The starting design is a nanobody that sits on an SH3b domain-containing protein from Streptomyces termitum, holding mostly loops of the target with its CDR2 and CDR3.

Target sequence: MAVKYYPVAPGYRLNVRSGPGTHYPVVRVLAEGATVPVHCQKPGEWVTGPYGTSCVWDSIGAGQYVSDSYVRTGSDGYVAPRCA

Starting nanobody sequence: DVQLVESGGGLVQAGGSLRLSCAASGFTVSDYIMYWGRQAPGKGREWVSGISAGEDSTAYASSVKGRFTISRDNAKNTLYLQMNNLKPEDTALYYCVKNYNYYGTRIRSLYGNDYWGQGTQVTVSS

Predicted starting complex, target first:
């Protein structure tokens, strides 16, 4: 099953966290114009961003999470399976 | 036939507590993002606190964090807001709100398709 890529909101650099919340360490920072593979999605810390206020975090790789509120998925629902 | 009926508002002195209730019908509260909004006189609507669909992940506006607690009782299909250490700036009409989307992931504009109750007035005297 092919993983879909989505752009980060225009004009933002985006912290990638080791877990689904801002209390987890930043493991890298995505440059402006990045696109991310959304492998799965799960609830975590609520964050307000350009696409709304959301508790959903996107897993973009092993130990790598970004807040869904900064990802242009075009949807107000899940676009990938829930993480295990 | 979605209905949201808020209750528990009233007049209280600063430092006091109130518990708001929102009895829901026509849907299962645990299947949707539920939240409380409020509108003070002459102000726009403000998001206060939310709870996720499914799991009980909760969040609060910075102005109420540590003082307010959102919860739900799935057996009673009811959303709650426990408000402690109330301040005059908490005076507002408080609304129970259902996100429109089944297992939704985002709350967008307060002018979106979400369902709003009629509200319950909270007045905090100094």
């Amino acid at each position: 099953m092919a993983v879909k890529y989505y752009p980060v909101a225009p004009g933002y650099r985006l912290n990638v966290r080791s877990g689904p919340g801002t209390h987890y360490p930043v493991v890298r920072v995505l440059a402006e114009g990045a696109t991310v593979p959304v492998h799965c999605q799960k609830p975590g810390e609520w964050v307000t961003g350009p696409y709304g206020t959301s508790c959903v975090w996107d897993s973009i790789g092993a130990g790598q999470y970004v807040s869904d509120s900064y990802v242009r998925t075009g949807s107000d629902g899940y676009v990938a399976p829930r993480c295990a | 036939d979605v209905q949201l009926v808020e209750s528990g508002g009233g007049l209280v002195q600063a430092g006091g507590s109130l518990r708001l209730s929102c009895a829901a019908s026509g849907f299962t509260v645990s299947d949707y993002i539920m939240y409380w909004g409020r509108q003070a006189p002459g102000k726009g609507r403000e998001w206060v606190s939310g709870i996720s669909a499914g799991e009980d992940s909760t969040a609060y506006a910075s102005s109420v964090k540590g003082r307010f607690t959102i919860s739900r009782d799935n057996a009673k299909n009811t959303l709650y807001l426990q408000m402690n250490n109330l301040k005059p700036e908490d005076t507002a009409l408080y609304y129970c709100v259902k996100n429109y989307n089944y297992y939704g992931t985002r709350i967008r504009s307060l002018y979106g398709n979400d369902y709003w109750g009629q509200g319950t007035q909270v007045t905090v005297s100094s």

Numbering runs sequentially along each chain and follows no antibody scheme. In CDR2, binder Glu55 lies on target Pro43 and forms a salt bridge with Arg82, while binder Ser57 and Ala59 meet target Trp46. In CDR3, binder Thr105 and Ile107 hydrogen-bond through their backbones to target Ser54 and Thr53, and binder Arg106 pairs with target Asp68. Binder Tyr100, Asn101 and Arg108 gather around target Asp76.

Each reported effect rests on a computed assessment of a predicted interface, so neither structures nor outcomes are measured. Every variant is made from, and compared with, the working design, which is the best one up to that point. Changes always refer to the binder.

Y100R, in CDR3, is predicted to be harmless, with no real gain either. Tyr100 hydrogen-bonds to target Asp76, but the arginine finds no stable partner despite its complementary charge, and binder Asn101 loses its bond to the Asp76 backbone. These bonds appear dispensable. The working design stays as it is.

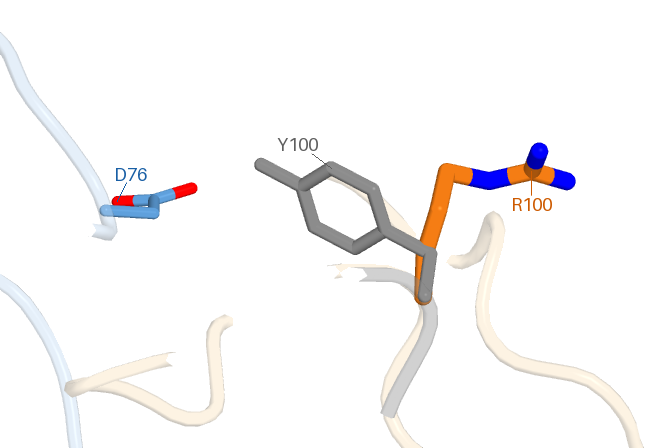
Y100R beside target Asp76, with the old side chain in gray, the new one in orange and target residues in blue. In every panel, a dashed line is a polar contact in that particular model; the text goes by what most predictions agree on, which may be fewer bonds.

R106Q is predicted to be very harmful. Arg106 rests on target Tyr51, forms a salt bridge with Asp68, and hydrogen-bonds to Thr73 and the backbones of Asp68 and Val71. Glutamine is polar but shorter and uncharged, so it probably cannot sustain this network, and the variant has no reliable binding pose.

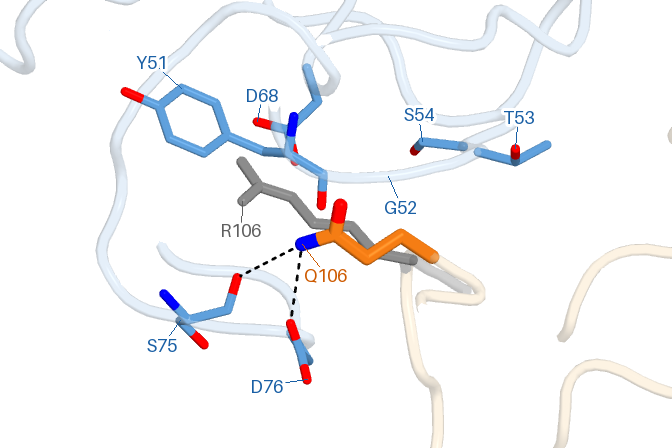
R106Q with target Tyr51, Asp68 and Asp76.

The CDR2 pair G50E + S52R is computed to be strongly unfavorable. Binder Gly50 and Ser52 only graze target Trp46, with Ser52 also near Cys55. Long, charged side chains may not fit there, but the complex is too uncertain to show this or to single out either change.

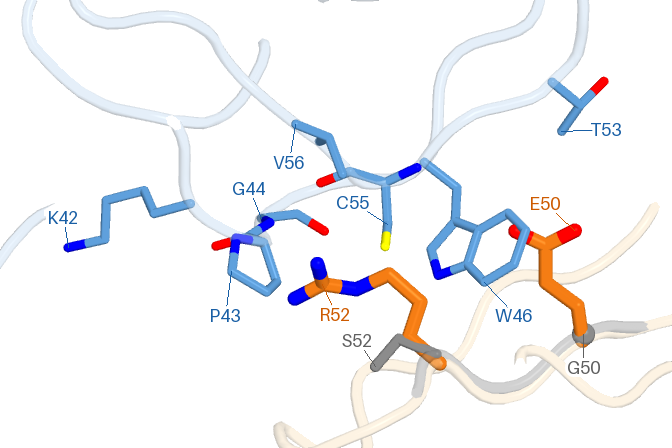
G50E + S52R laid onto the working design's pose, near target Trp46 and Cys55.

N101W is predicted to be harmful. A bulky indole replaces the small CDR3 amide that bonds to the backbone of target Asp76, and no dependable pose results. Since Y100R loses the same bond at no cost, the size of tryptophan is the likelier problem.

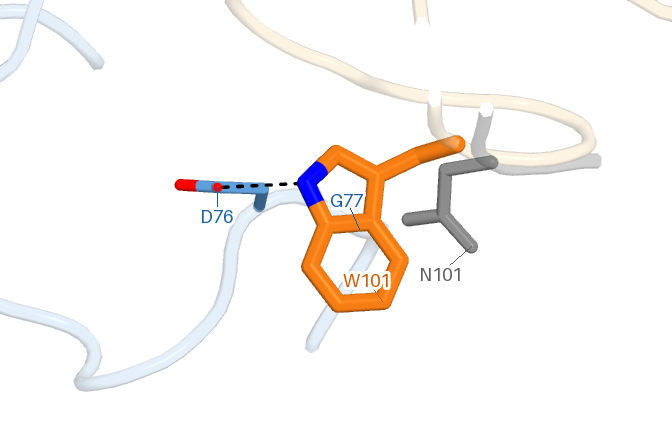
N101W next to target Asp76 and Gly77.

R106F is computed to be highly unfavorable, leaving the nanobody's placement unresolved. A phenyl ring could in principle stack on target Tyr51, but it offers neither a charge for Asp68 nor hydrogen-bond donors for the surrounding oxygens.

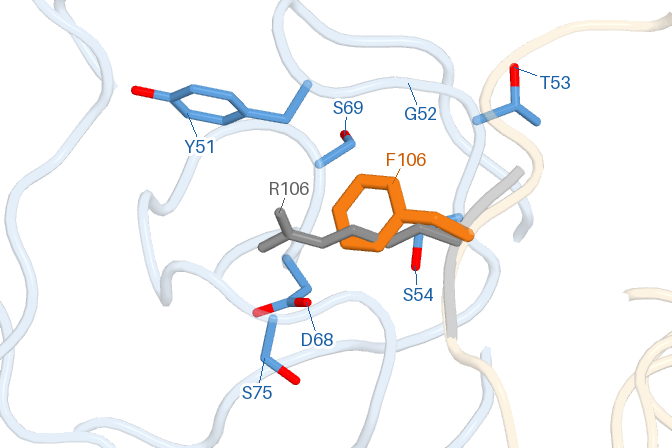
R106F with target Tyr51, Ser54 and Asp68.

Together, A59R + T105F are predicted to be very harmful. Binder Ala59 lies against target Trp46, while Thr105 fits against target Val56, Gly77 and Tyr78 and bonds to Ser54, Asp76 and Gly77. Both replacements add bulk at close contacts, which suggests crowding, though with no trustworthy pose the blame cannot be divided.

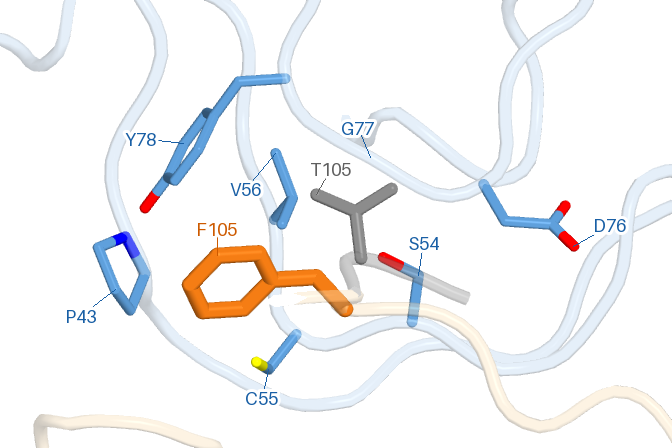
T105F, from the paired variant, among target Val56, Gly77 and Tyr78.

S57N, in CDR2, is predicted to be helpful. Ser57 hydrogen-bonds to target Trp46 and the backbone of Gly44. Asparagine keeps only the bond from its own backbone to Trp46 and now packs against target Pro43. A slightly larger side chain may cover this edge of the site better than the hydroxyl does. The variant becomes the working design.

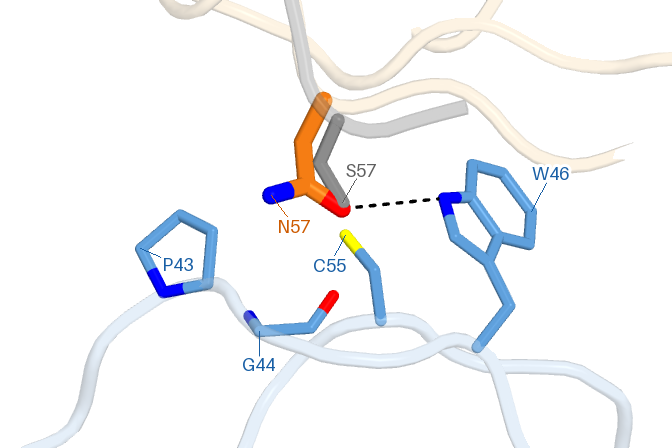
S57N near target Pro43, Gly44 and Trp46.

I33S, in CDR1, is computed to be strongly unfavorable, and the pose becomes uncertain. Ile33 makes only glancing contact with target Trp46, which does not explain so large an effect. Its hydrophobic bulk may shield the indole or support the binder's neighboring loops.

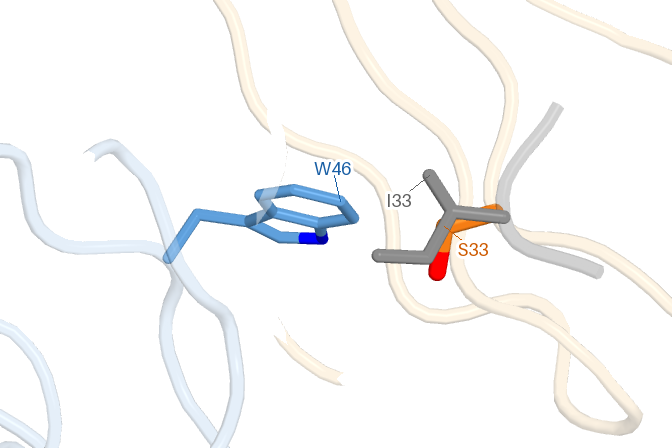
I33S beside target Trp46.

Y100F is predicted to be harmless, leaving the working design in place. Without the hydroxyl, the residue no longer bonds to or rests on target Asp76, and binder Asn101 again loses its bond to that residue's backbone. As with Y100R, these contacts seem to contribute little.

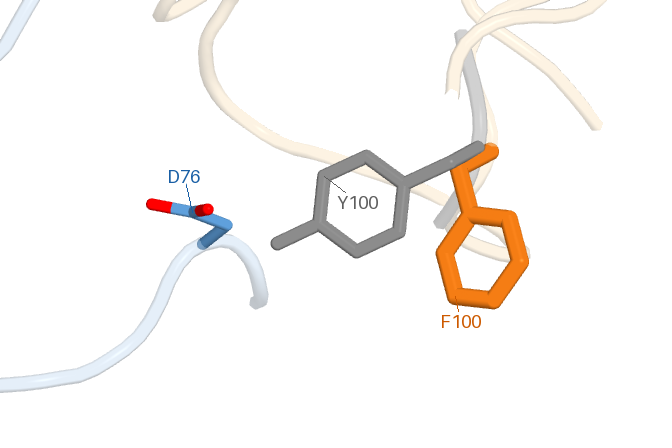
Y100F beside target Asp76.

R106Q, now in the Asn57 background, is again predicted to be very harmful. The salt bridge to target Asp68 is no longer possible and no credible pose emerges, so the gain in CDR2 apparently cannot make up for the arginine.

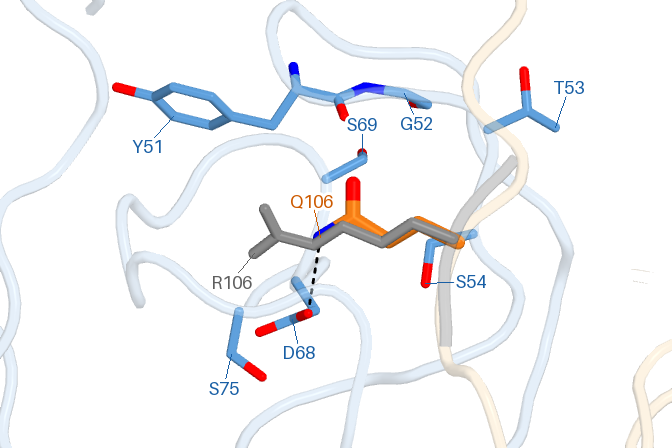
R106Q with target Tyr51, Thr53 and Asp68.

T105N is computed to be strongly unfavorable. Asparagine keeps the backbone bonds to target Ser54 and Asp76 and still touches Val56 and Gly77. It gives up threonine's packing on Tyr78 and side-chain bonds to the Asp76 and Gly77 backbones, and bonds to Asp68 instead. The contacts alone hardly account for the drop, although the amide may intrude on the acid that binder Arg106 uses.

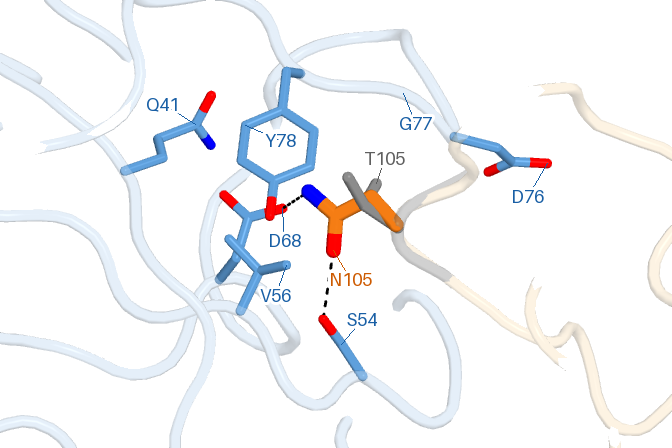
T105N among target Val56, Asp68, Asp76 and Tyr78.

R106I is predicted to be severely harmful. A short, branched hydrocarbon cannot replace arginine's bonds to target Asp68, Val71 and Thr73, and the nanobody has no well-defined position.

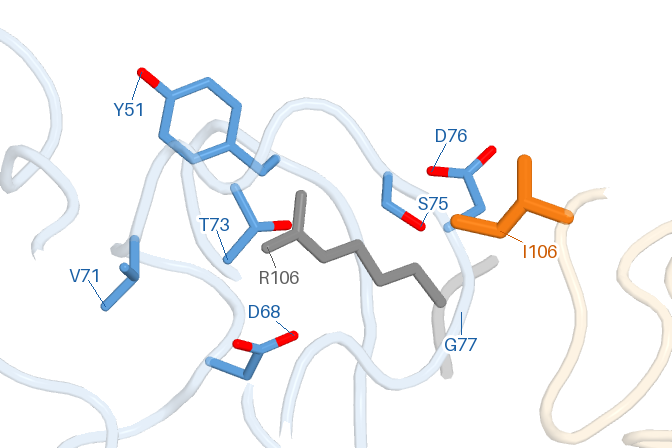
R106I laid onto the working design's pose, near target Tyr51, Asp68, Val71 and Thr73.

T105G is computed to be favorable. Of threonine's contacts, only the backbone bond to target Ser54 remains, and binder Asn101 loses its bond to Asp76. In exchange, binder Ile33 packs on target Cys55, Asn101 on Gly77, and Tyr103 on Pro43. Removing the side chain probably gives CDR3 the room or flexibility to settle more closely, which would also fit the poor result with asparagine. This variant, carrying S57N + T105G, is the new working design.

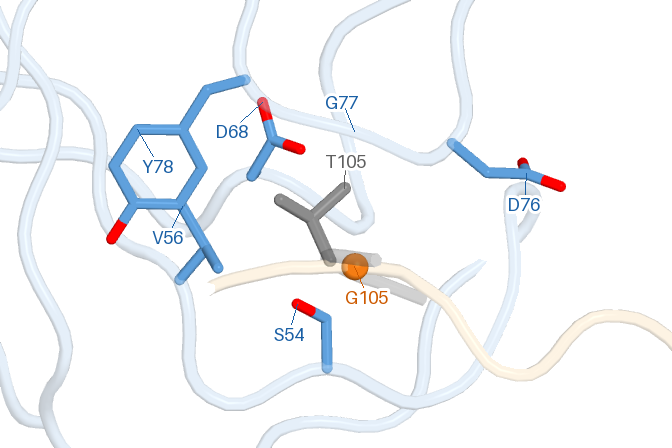
T105G with target Ser54, Val56, Gly77 and Tyr78.

Y100L + R108M is predicted to be harmful. Tyr100 now only brushes target Asp76, and leucine makes no lasting contact. Arg108 lies on target Tyr51 and Asp76 and forms a salt bridge with the latter, whereas methionine merely skims Gly52 and Thr53. New contacts from binder Ser109 and Tyr111 to Asp76, and from Ile107 to Thr53, do not compensate. The lost charge pair is a plausible cause, but neither change is tested alone.

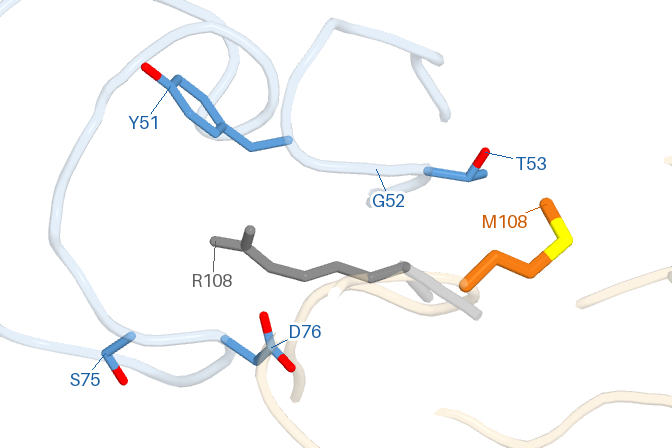
R108M, from the paired variant, near target Tyr51, Gly52, Thr53 and Asp76.

R106A is computed to be highly unfavorable. In the Gly105 background, Arg106 keeps its earlier network, packs on target Asp68 and Asp76, and also bonds to the backbones of Ser75 and Asp76. Alanine removes nearly the whole side chain and yields no reliable pose. Because it adds no bulk, the result points to the loss of arginine's own interactions as the cause.

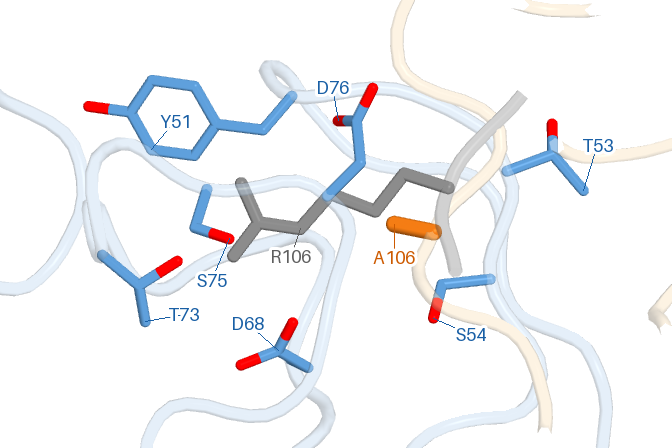
R106A with target Tyr51, Asp68, Thr73 and Asp76.

The combination G50K + R106Y is predicted to be very harmful. Lysine puts a long, charged chain where binder Gly50 skirts target Trp46, and tyrosine cannot form the salt bridge to Asp68. The pose is unresolved. Other replacements of Arg106 suggest that its loss would suffice, so little can be concluded about Lys50.

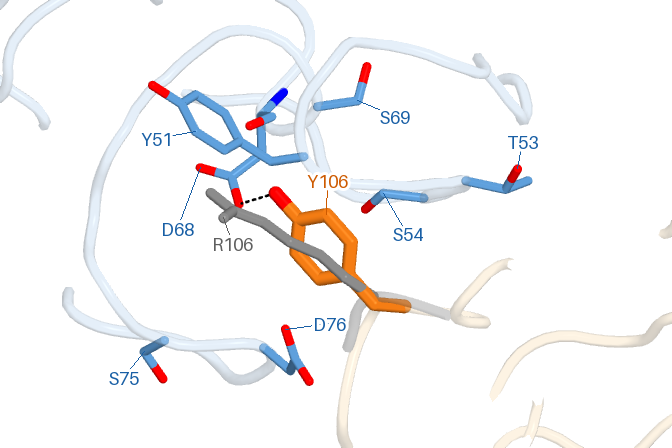
R106Y, from the paired variant, with target Tyr51, Asp68 and Asp76.

G105K is computed to be strongly unfavorable. Lysine keeps the backbone bond to target Ser54, packs on Val56, forms a salt bridge with Asp68, and bonds to Thr73, Ser75, Asp76 and Gly77. Despite these and other gains, packing is lost between binder Ile33 and target Cys55, binder Trp47 and target Trp46, and binder Asn101 and target Gly77. The lysine probably props the interface open and places a second positive charge among Arg106's partners. A residue can thus gain contacts while the design as a whole suffers.

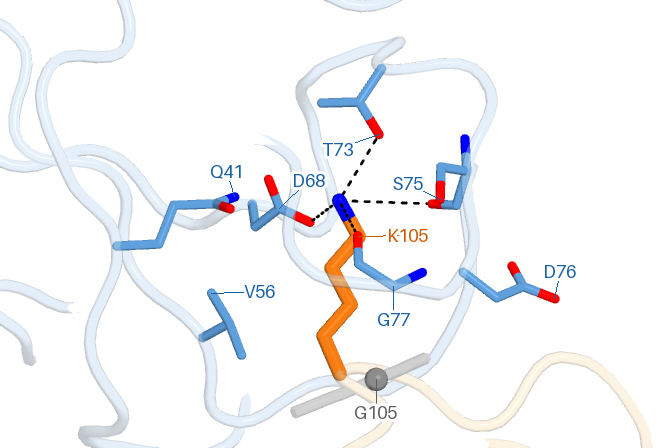
G105K among target Val56, Asp68, Thr73 and Asp76.

R106F, repeated in the Gly105 background, remains very harmful in prediction and gives no dependable pose. Even with more room next door, an aromatic ring appears unable to serve the polar site around target Asp68.

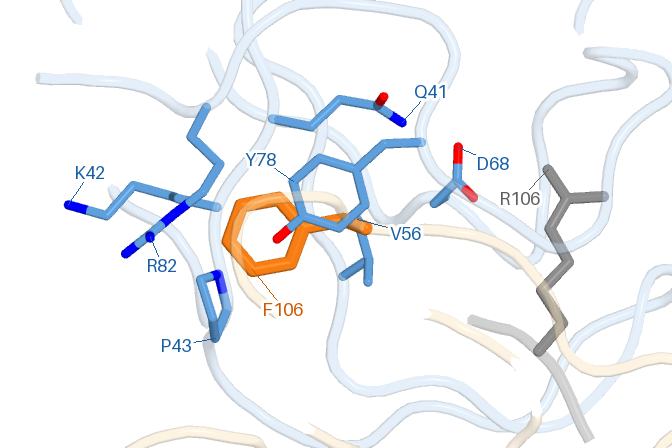
R106F laid onto the working design's pose, with target Val56, Asp68 and Tyr78.

Y100P + R108K is predicted to be helpful. Proline makes no persistent target contact, while lysine preserves arginine's packing on target Tyr51 and Asp76 and its salt bridge to Asp76. Binder Tyr103 gains packing on target Tyr78, and Arg106 no longer packs on Asp68 but keeps the salt bridge. Proline may stiffen CDR3 in a useful shape, or lysine may fit better; the pair does not separate these possibilities. Both changes enter the working design.

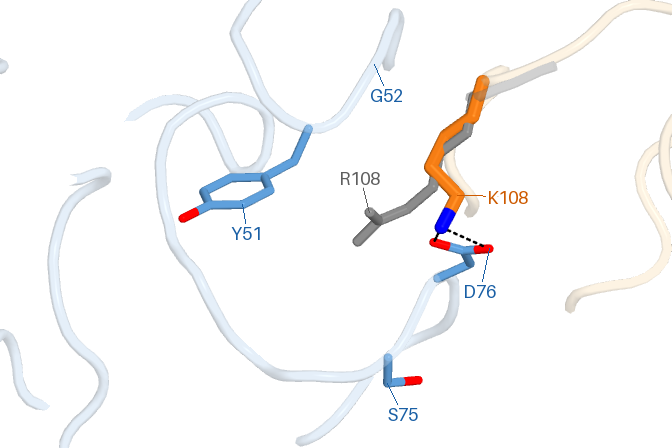
R108K, from the paired variant, near target Tyr51 and Asp76.

The best design overall is therefore S57N + Y100P + T105G + R108K. It is computed to be far more favorable than the start, and its interface is predicted with confidence.

Final nanobody sequence: DVQLVESGGGLVQAGGSLRLSCAASGFTVSDYIMYWGRQAPGKGREWVSGISAGEDNTAYASSVKGRFTISRDNAKNTLYLQMNNLKPEDTALYYCVKNPNYYGGRIKSLYGNDYWGQGTQVTVSS

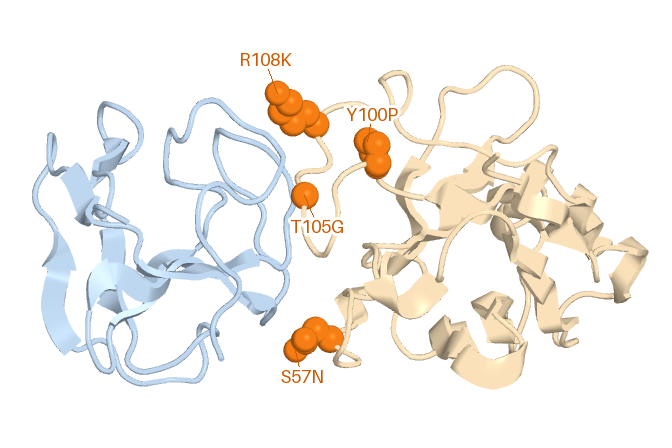
The whole final complex, with the target in pale blue, the binder in pale orange and the side chains that differ from the start as orange spheres.

Against this target, the predictions favor above all an arginine at binder position 106, where it reaches target Asp68, Thr73 and nearby backbone oxygens while lying on Tyr51. Every replacement tried, whether polar, aliphatic or aromatic, is strongly unfavorable. Position 105 does best as glycine, which keeps the backbone bond to target Ser54, while binder Ile107 pairs its backbone with target Thr53. A positive charge at binder 108 appears to suit target Asp76, although that evidence comes only from paired changes. Binder position 100 needs no direct contact.

Around target Trp46 and Cys55, the predictions favor close packing, supplied by binder Ile33, framework Trp47, Ser52, Ala59 and Ile107. Asparagine is preferred to serine at binder 57, where it finally rests on target Gly44 and bonds through its backbone to Trp46. Binder Asn101 covers target Asp76 and Gly77, and binder Tyr102 and Tyr103 bond to target Arg82, with Tyr103 also lying on Pro43 and Tyr78, though neither tyrosine is tested.

The changes to avoid are replacing Arg106, exchanging Ile33 for a small polar residue, putting a sizeable side chain at 105 and placing tryptophan at 101. Long, charged residues at binder 50, 52 and 59 also deserve caution, although each is seen only alongside another change.